# Nanobody design against bacterial TadA

The target is the bacterial tRNA(Arg) A34 adenosine deaminase TadA.

Target sequence: MITEKDRKYLRKCVALAAAALEKGNSPFGSILVSKDGEVLFEDHNRDAGGDNTRHPEFEIAKWAIANLTEDERKESVVYTSGEHCSMCASAHGLAGLGRIVYATSSEQLQEWKEELGAERGMLKGLAVTEVLRDIQLDGPEPELAEAIKALHYEYHRGRTKL

Starting nanobody, numbered sequentially and not by an antibody scheme: QVQLVESGGGVVQAGGSLRLSCAASGSDFDMILSAWYRQAPGNVRRLVAAILRSRRNPNYEDSVRGRFTISRDNAENTVSLQMNSLKPEDTAIYYCNVFVEFKETGDAENSWGQGTQVTVSS

The two are predicted to dock like this:
């Protein structure tokens, strides 16, 4: 269940997503929070340079492996503006990271992209639960849906295929 | 906490214009994303227009594109909606929505105004 403390962290993820968009990237933002509520790492999508693997959840998994013990990773929480894609979900699981809290689902994003005529890409848009076993997963958060939708609509406006 | 004060609503004849304004006040913050939503009687609240801090590429609902203009004043922490060529179907309660980031803490807040009525008579 998403708590008010969780919503505070999710709102920081939305701010990161907005920062990504202002720099020309896809509007995704994520943070890693310790069991004690400390923000350990934050990142946003950085695909504007052409590297479509530069997802914040992927960078979180790599950072956590390099900087945290196995127990610290297991006890941590990843907050994200958008549910992990299959690449990021796989990285999360392999890194032994804990609970995932997301503001908007992969299904919501797919619906918005279809409305906008955006490219579908190579990934099927699987839910995290279709990739990972036994993951504690909380989301979506309706309070934030309209803000995140607006970011994605601005990103895709004018990016239609010629 | 951020407080929002909406103004500019009212009654206008079809074809007329109104300008809505929303002023945000509170602790030291930046408005990251600002938007106007509207809710017609018996309907869900829907996005009308949104604008980022950079003011590039404002987003508009299709039915208002070309008639409404969203703008923001970063120095005054205001977001405005210029509504031209108003139609009876534009009648709704209009809500200001701002997403802010507090400079001291980096915390973010999603704030809503109380709503302002716009009524367009035939």
């Amino acid at each position: 269940m998403i708590t008010e403390k969780d919503r505070k962290y999710l709102r920081k993820c939305v701010a990161l997503a907005a920062a990504a968009l202002e720099k020309g990237n896809s509007p995704f933002g994520s943070i890693l929070v310790s069991k004690d509520g400390e923000v350990l790492f934050e990142d946003h999508n950085r695909d504007a340079g052409g590297d479509n693997t530069r997802h914040p959840e992927f960078e979180i998994a790599k950072w956590a492996i390099a900087n945290l013990t196995e127990d610290e990773r297991k006890e941590s929480v990843v907050y994200t503006s958008g549910e992990h894609c299959s690449m990021c979900a796989s990285a999360h699981g392999l890194a032994g990271l804990g609970r995932i809290v997301y503001a908007t689902s992969s299904e919501q994003l797919q619906e918005w992209k279809e409305e906008l005529g955006a490219e579908r890409g190579m990934l099927k848009g699987l839910a995290v639960t279709e990739v990972l076993r036994d993951i504690q997963l909380d989301g979506p958060e309706p309070e934030l849906a309209e803000a995140i939708k607006a970011l994605h609509y601005e990103y895709h406006r004018g990016r239609t295929k010629l | 906490q951020v407080q929002l004060v909406e103004s500019g609503g009212g009654v206008v004849q079809a074809g007329g214009s109104l300008r809505l304004s929303c002023a945000a006040s509170g602790s030291d913050f930046d408005m990251i994303l600002s938007a106007w939503y509207r809710q017609a009687p018996g309907n869900v609240r829907r996005l009308v227009a949104a604008i980022l801090r950079s003011r590039r590429n404002p987003n508009y609902e299709d039915s208002v594109r070309g008639r409404f203009t969203i703008s923001r004043d970063n120095a005054e922490n205001t977001v405005s909606l210029q509504m031209n060529s108003l139609k009876p179907e534009d009648t709704a309660i209009y809500y200001c929505n701002v997403f802010v980031e507090f400079k001291e803490t980096g915390d973010a807040e999603n704030s809503w105004g109380q709503g302002t009525q716009v009524t367009v008579s035939s």

All structures and effects on binding described here are computed predictions, not laboratory measurements.

## The nonpolar contacts of the CDRs

Ile32→Val/Leu52→Ser/Asn59→Asp is computed to be unfavorable relative to the starting design, which remains the parent, the design on which each step builds. Val32 keeps the contact with target Ala15 and adds Ala18, while Asp59 settles against target Tyr153. Leu52 lies against target Leu21 and Glu154, whereas serine only hydrogen-bonds to Glu154, as binder Ser54 now also does. The new polar contacts may not repay the lost cover on Leu21. Binder Asp62 also comes near the like charge of target Glu115.

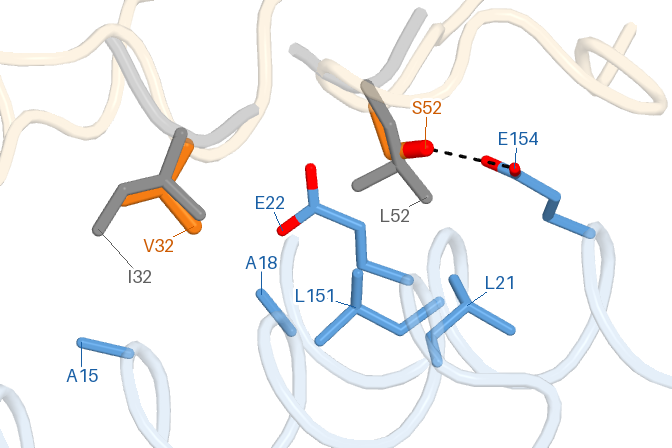
Leu52→Ser and Ile32→Val, with old side chains in gray, new ones in orange, and target residues including Ala15, Ala18, Leu21 and Glu154 in blue. In every panel, a dashed line is a polar contact in that particular model; the text counts only contacts that most of the models share.

Leu33→Lys/Asn110→Asp gives a large predicted loss. In the parent, Leu33 rests on target Ala147 and Leu151, and Asn110 hydrogen-bonds to the backbone of target Glu143. The variant cannot be placed reliably, so any explanation is an inference: lysine would bring a charge to a nonpolar patch, and aspartate lacks the amide that can donate a hydrogen bond.

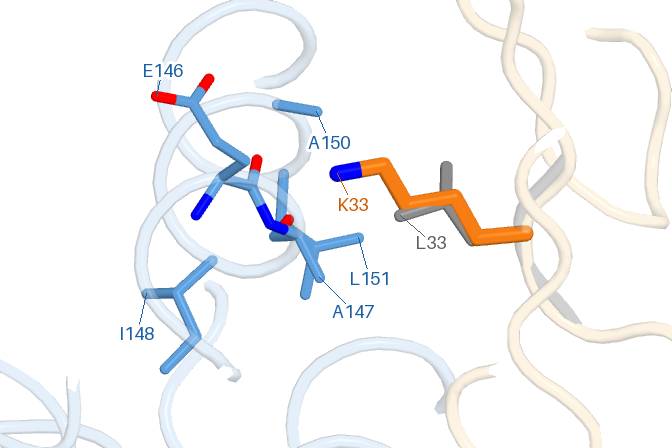
Leu33→Lys near target Ala147 and Leu151, with the variant laid onto the parent's pose.

With Arg56→Thr/Phe99→Ile/Asp107→Glu, predicted binding is greatly reduced. The Phe99 ring spans target Arg11, Val14 and Leu144, bridging two helices, but isoleucine reaches only Val14. Binder Ile32 also loses target Ala15. Positions 56 and 107 give up only glancing contacts, so the smaller side chain at 99 is the likeliest cause, although it is not tested alone.

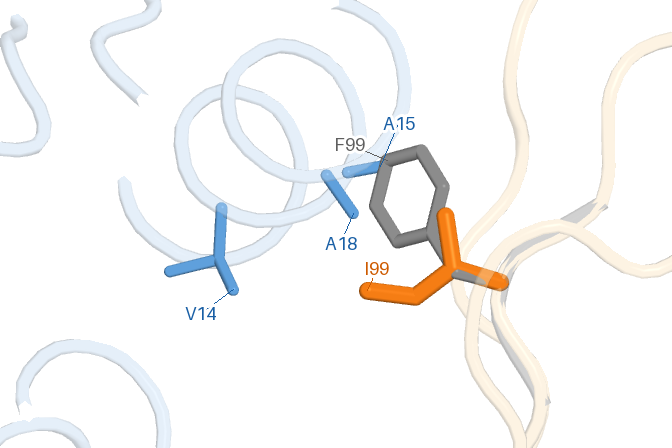
Phe99→Ile beside target Val14, Ala15 and Ala18, with the parent laid onto the new pose.

## CDR2 at target Glu22 and Glu154, CDR3 near Arg11

Asn57→Arg/Pro58→Thr is computed to be favorable, and this variant becomes the parent. Both old residues merely graze the target. Arg57 extends along target Leu21 and Glu154 and hydrogen-bonds to the Leu21 backbone, while the backbone of Thr58 bonds to Glu154. Nearby, binder Arg53 and Ser54 gain backbone hydrogen bonds to target Glu22, which the Ser54 hydroxyl also engages. The longer side chain and the removal of proline's constraint plausibly let CDR2 seat against both helices.

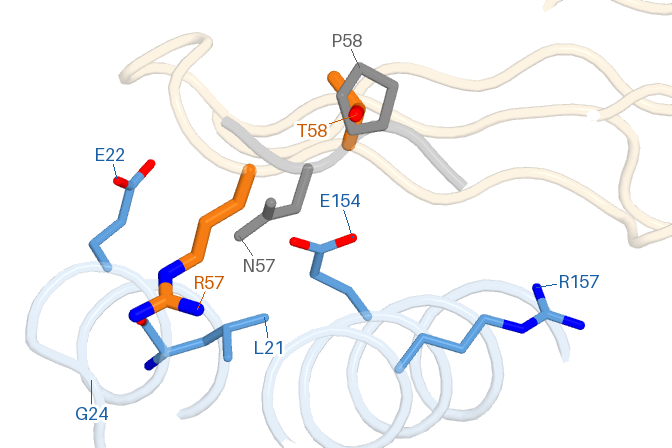
Asn57→Arg and Pro58→Thr with target Leu21, Glu22, Glu154 and Arg157.

The next step, Thr58→Lys/Phe99→Leu, is a predicted loss against this new parent. Lys58 makes no lasting contact, and the backbone bond to target Glu154 disappears. Leu99 touches target Val14 and Ala15 but misses Arg11 and Leu144, and binder Ile32 comes away from Ala15. Leucine keeps the hydrophobic character of phenylalanine without its broad, flat face. Either replacement could account for the result.

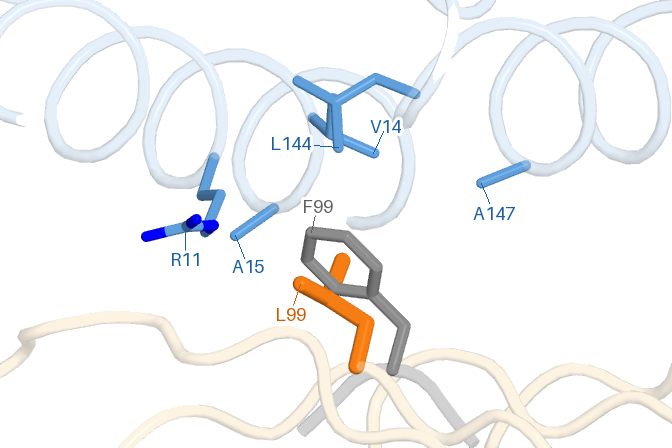
Phe99→Leu among target Arg11, Val14, Ala15 and Leu144.

Arg57→Asn/Thr58→Pro/Ala108→Glu makes the nanobody less likely to bind, by the model. Restoring the original CDR2 removes its recently gained hydrogen bonds to target Leu21, Glu22 and Glu154, leaving Asn57 against Gly158. Where Ala108 meets only target Arg11, Glu108 also reaches Ala15 and forms a salt bridge with Lys12. Any benefit there appears too small to offset the CDR2 reversal.

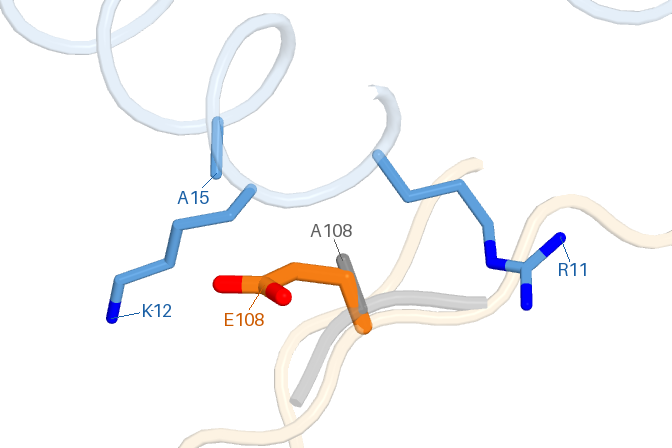
Ala108→Glu facing target Arg11, Lys12 and Ala15.

Ser54→Lys/Arg57→His reduces predicted binding. Lys54 only brushes target Glu22, to which serine bonds through both backbone and hydroxyl. The shorter His57 stays on target Glu154 but loses Leu21. Binder Arg53 trades its backbone bond to Glu22 for a salt bridge, and binder Leu52 loses contact with that glutamate. An exposed charge pair seems not to make up for the looser fit here.

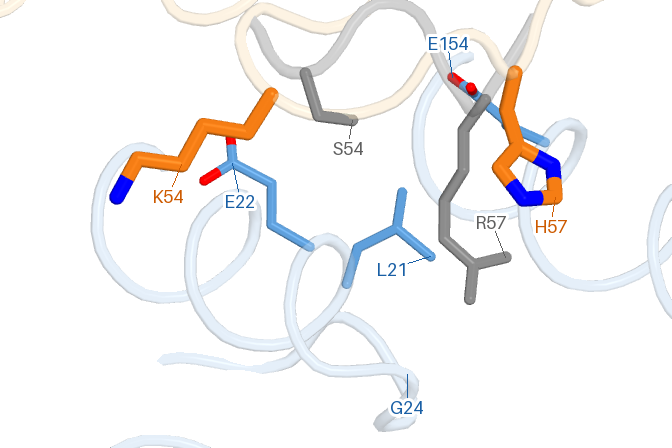
Arg57→His and Ser54→Lys near target Leu21, Glu22 and Glu154.

Leu33→Ile/Leu52→Tyr/Thr58→Ile is computed to be strongly unfavorable. Ile33 keeps leucine's partners, target Ala147 and Leu151. Tyr52, however, leaves target Leu21 and Glu22 for Ala150 and Glu154, hydrogen-bonding to the Ala150 backbone, while binder Leu47 loses its place on that alanine. The backbone bonds from position 58 to Glu154 and from binder Arg53 and Ser54 to Glu22 also go, although Arg53 gains a salt bridge there. The bulky ring may push CDR2 out of position.

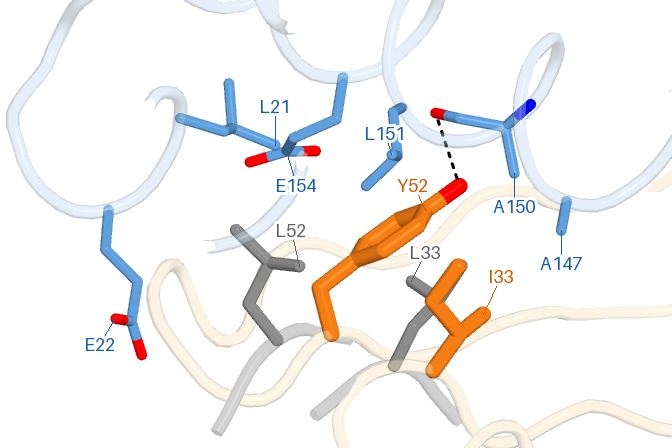
Leu52→Tyr and Leu33→Ile with target Leu21, Glu22, Ala147, Ala150, Leu151 and Glu154.

For Arg53→Asp/Arg57→Ala/Phe99→Met, the predicted loss is large. No dependable complex emerges, so only the parent's contacts offer clues. Aspartate would put a negative charge beside target Glu22, alanine is too short to copy Arg57's reach to target Leu21 and Glu154, and methionine substitutes a flexible chain for the ring on target Arg11, Val14 and Leu144.

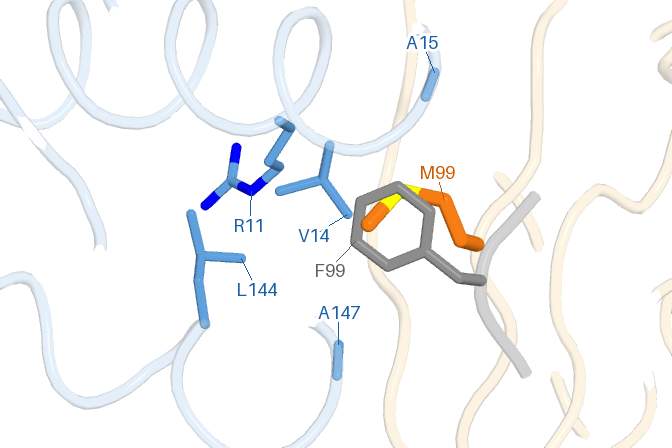
Phe99→Met with target Arg11, Val14 and Leu144.

Ser54→Lys/Asn110→Gln is unfavorable in the model. Glutamine preserves asparagine's hydrogen bond to the backbone of target Glu143. Lys54 again gives up serine's bonds to target Glu22, and the backbone bond from binder Arg53 goes with them. Because the contact at 110 survives, lysine is the more probable cause: placing a positive residue near a glutamate does not ensure that they pair.

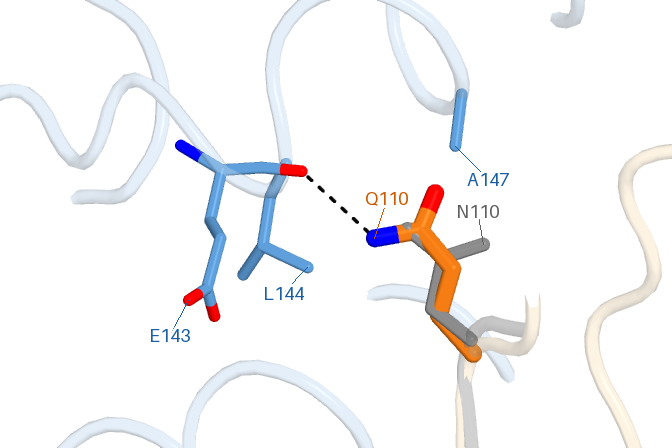
Asn110→Gln beside target Glu143, Leu144 and Ala147.

## The loops across both target helices

After Ile32→Phe/Leu33→Ser/Gly106→Tyr, the nanobody is far less likely to bind, by the model, and its placement on the target is uncertain. In the parent, Ile32 touches target Ala15, Leu33 covers target Ala147 and Leu151, and the Gly106 backbone bonds to target Lys12. Serine would leave the nonpolar patch poorly covered, while the aromatic rings may crowd the interface or reshape their loops.

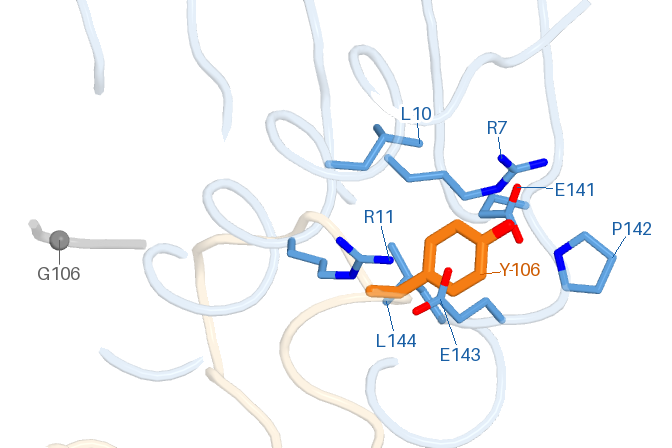
Gly106→Tyr near target Arg7, Arg11 and Glu143, with the variant laid onto the parent's pose.

Arg56→Phe/Thr58→Asp/Phe99→Leu sharply reduces predicted binding. Position 56 stays at the margin of the interface. Asp58 loses the backbone bond to target Glu154 and brings a like charge toward it, and Leu99 retains only target Val14 among the ring's partners. At target Glu22, the contact from binder Leu52 and the backbone bonds from Arg53 and Ser54 give way to an Arg53 salt bridge. Both CDR2 and CDR3 appear to fit less closely.

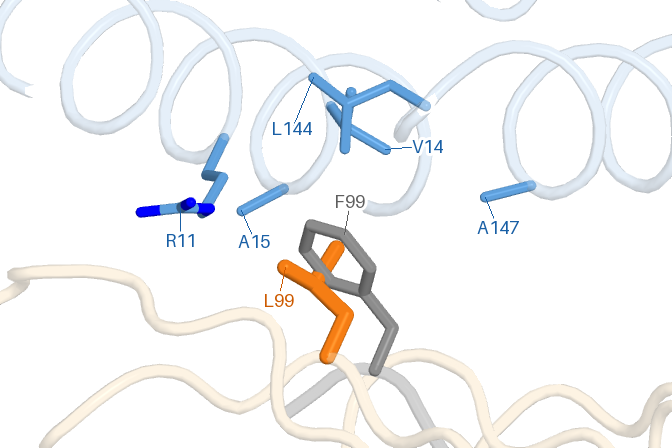
Phe99→Leu with target Arg11, Val14, Leu144 and Ala147.

Lys103→Arg/Ala108→Tyr/Asn110→Leu brings a predicted gain, and all three replacements pass into the parent. Tyr108 lies across target Arg11, Lys12 and Ala15, where alanine meets only Arg11. An aromatic ring suits the long hydrocarbon stems of these basic residues, which makes it the most plausible contributor, though no variant isolates it. Position 103 has no stable target contact before or after, and Leu110 exchanges the hydrogen bond to target Glu143 for faint contacts. Binder Phe99 shifts from target Leu144 to Ala15, while binder Ile32 and Arg57 no longer rest on Ala15 and Leu21, respectively.

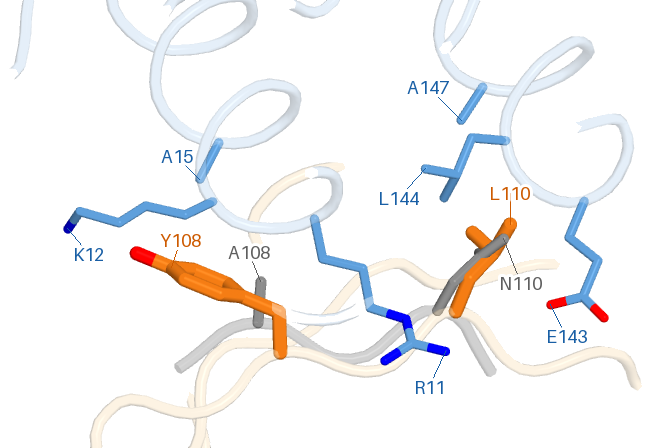
Ala108→Tyr and Asn110→Leu with target Arg11, Lys12, Ala15, Glu143, Leu144 and Ala147.

Leu52→Asn/Asn59→Tyr/Phe99→Gly is computed to be highly unfavorable against that parent. Glycine loses all of the ring's contacts with target Arg11, Val14 and Ala15. Asn52 hydrogen-bonds to target Glu22 and Glu154 but uncovers Leu21. Tyr59 lies on target Tyr153, Glu154 and Arg157 without asparagine's hydrogen bonds. The whole nanobody shifts, gaining contacts such as a backbone bond from Arg56 to target Lys161, while framework Tyr37 and Tyr60 lose target Glu146 and Arg157. The gap at 99 may drive this rearrangement.

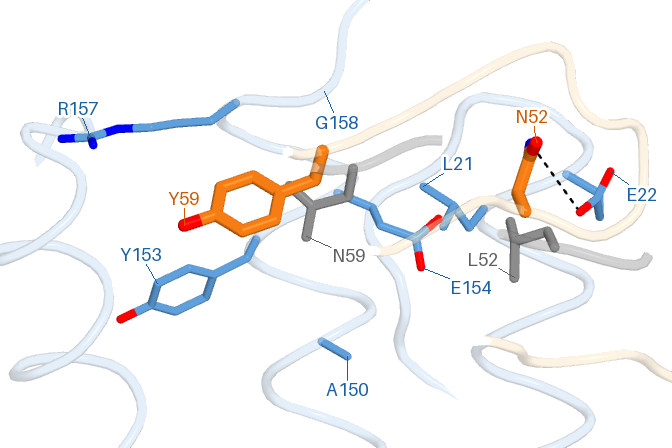
Asn59→Tyr and Leu52→Asn near target Leu21, Glu22, Tyr153, Glu154 and Arg157.

Arg53→Val/Ser54→Arg/Arg56→Gly leaves predicted binding essentially unchanged, and the parent is kept. Val53 loses the backbone bond to target Glu22, but Arg54 lies against that glutamate and forms a salt bridge in place of serine's hydrogen bonds, which lysine at this position does not achieve. Position 56 stays out of steady contact. Binder Arg57 gains a salt bridge to target Glu154, Tyr108 a backbone bond to target Arg11, and Leu110 a firmer contact with target Glu143. Gains and losses apparently balance.

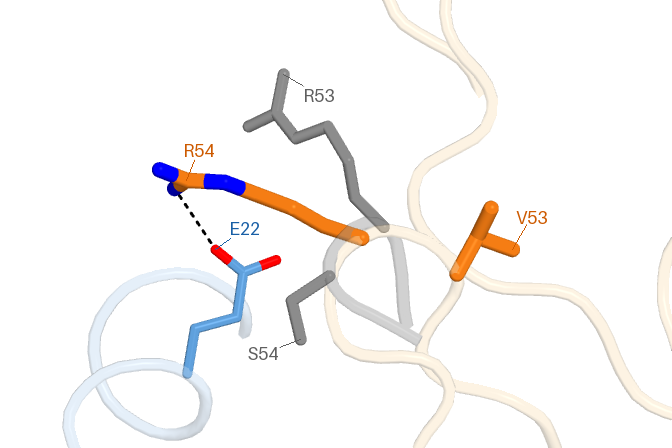
Ser54→Arg and Arg53→Val at target Glu22.

## The whole interface

The best design carries Asn57→Arg/Pro58→Thr/Lys103→Arg/Ala108→Tyr/Asn110→Leu. Its predicted binding is much improved over the start, and its interface is modelled with moderate confidence.

Final sequence: QVQLVESGGGVVQAGGSLRLSCAASGSDFDMILSAWYRQAPGNVRRLVAAILRSRRRTNYEDSVRGRFTISRDNAENTVSLQMNSLKPEDTAIYYCNVFVEFRETGDYELSWGQGTQVTVSS

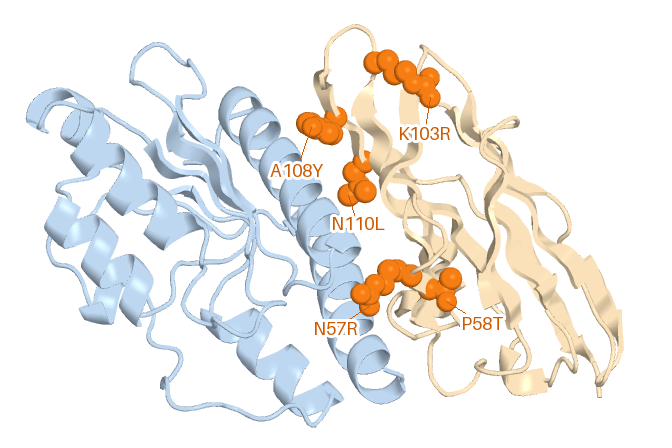
The final complex, with the target in pale blue, the binder in pale orange and the side chains that differ from the start as orange spheres.

The predictions favor a binder that covers both target helices with well-fitted nonpolar side chains: leucine at 33 on target Ala147 and Leu151, leucine at 52 on target Leu21, and aromatic rings at 99 and 108 over target Arg11, Lys12, Val14 and Ala15. Framework Tyr37 and Leu47 extend this cover to target Glu146 and Ala150.

Alongside, they favor a closely seated, hydrogen-bonding CDR2. Binder Arg53 and Ser54 hold target Glu22, a long arginine at 57 lies on target Glu154 with threonine next to it at 58, and binder Asn59 and Tyr60 bond to target Arg157.

The changes to avoid, by the model, are loss of the ring at 99, charged or polar residues at 33, polar or bulkier ones at 52, lysine at 54, shorter side chains at 57 and replacement of Thr58. Each is seen only in combination with other replacements, so its individual cost remains an inference.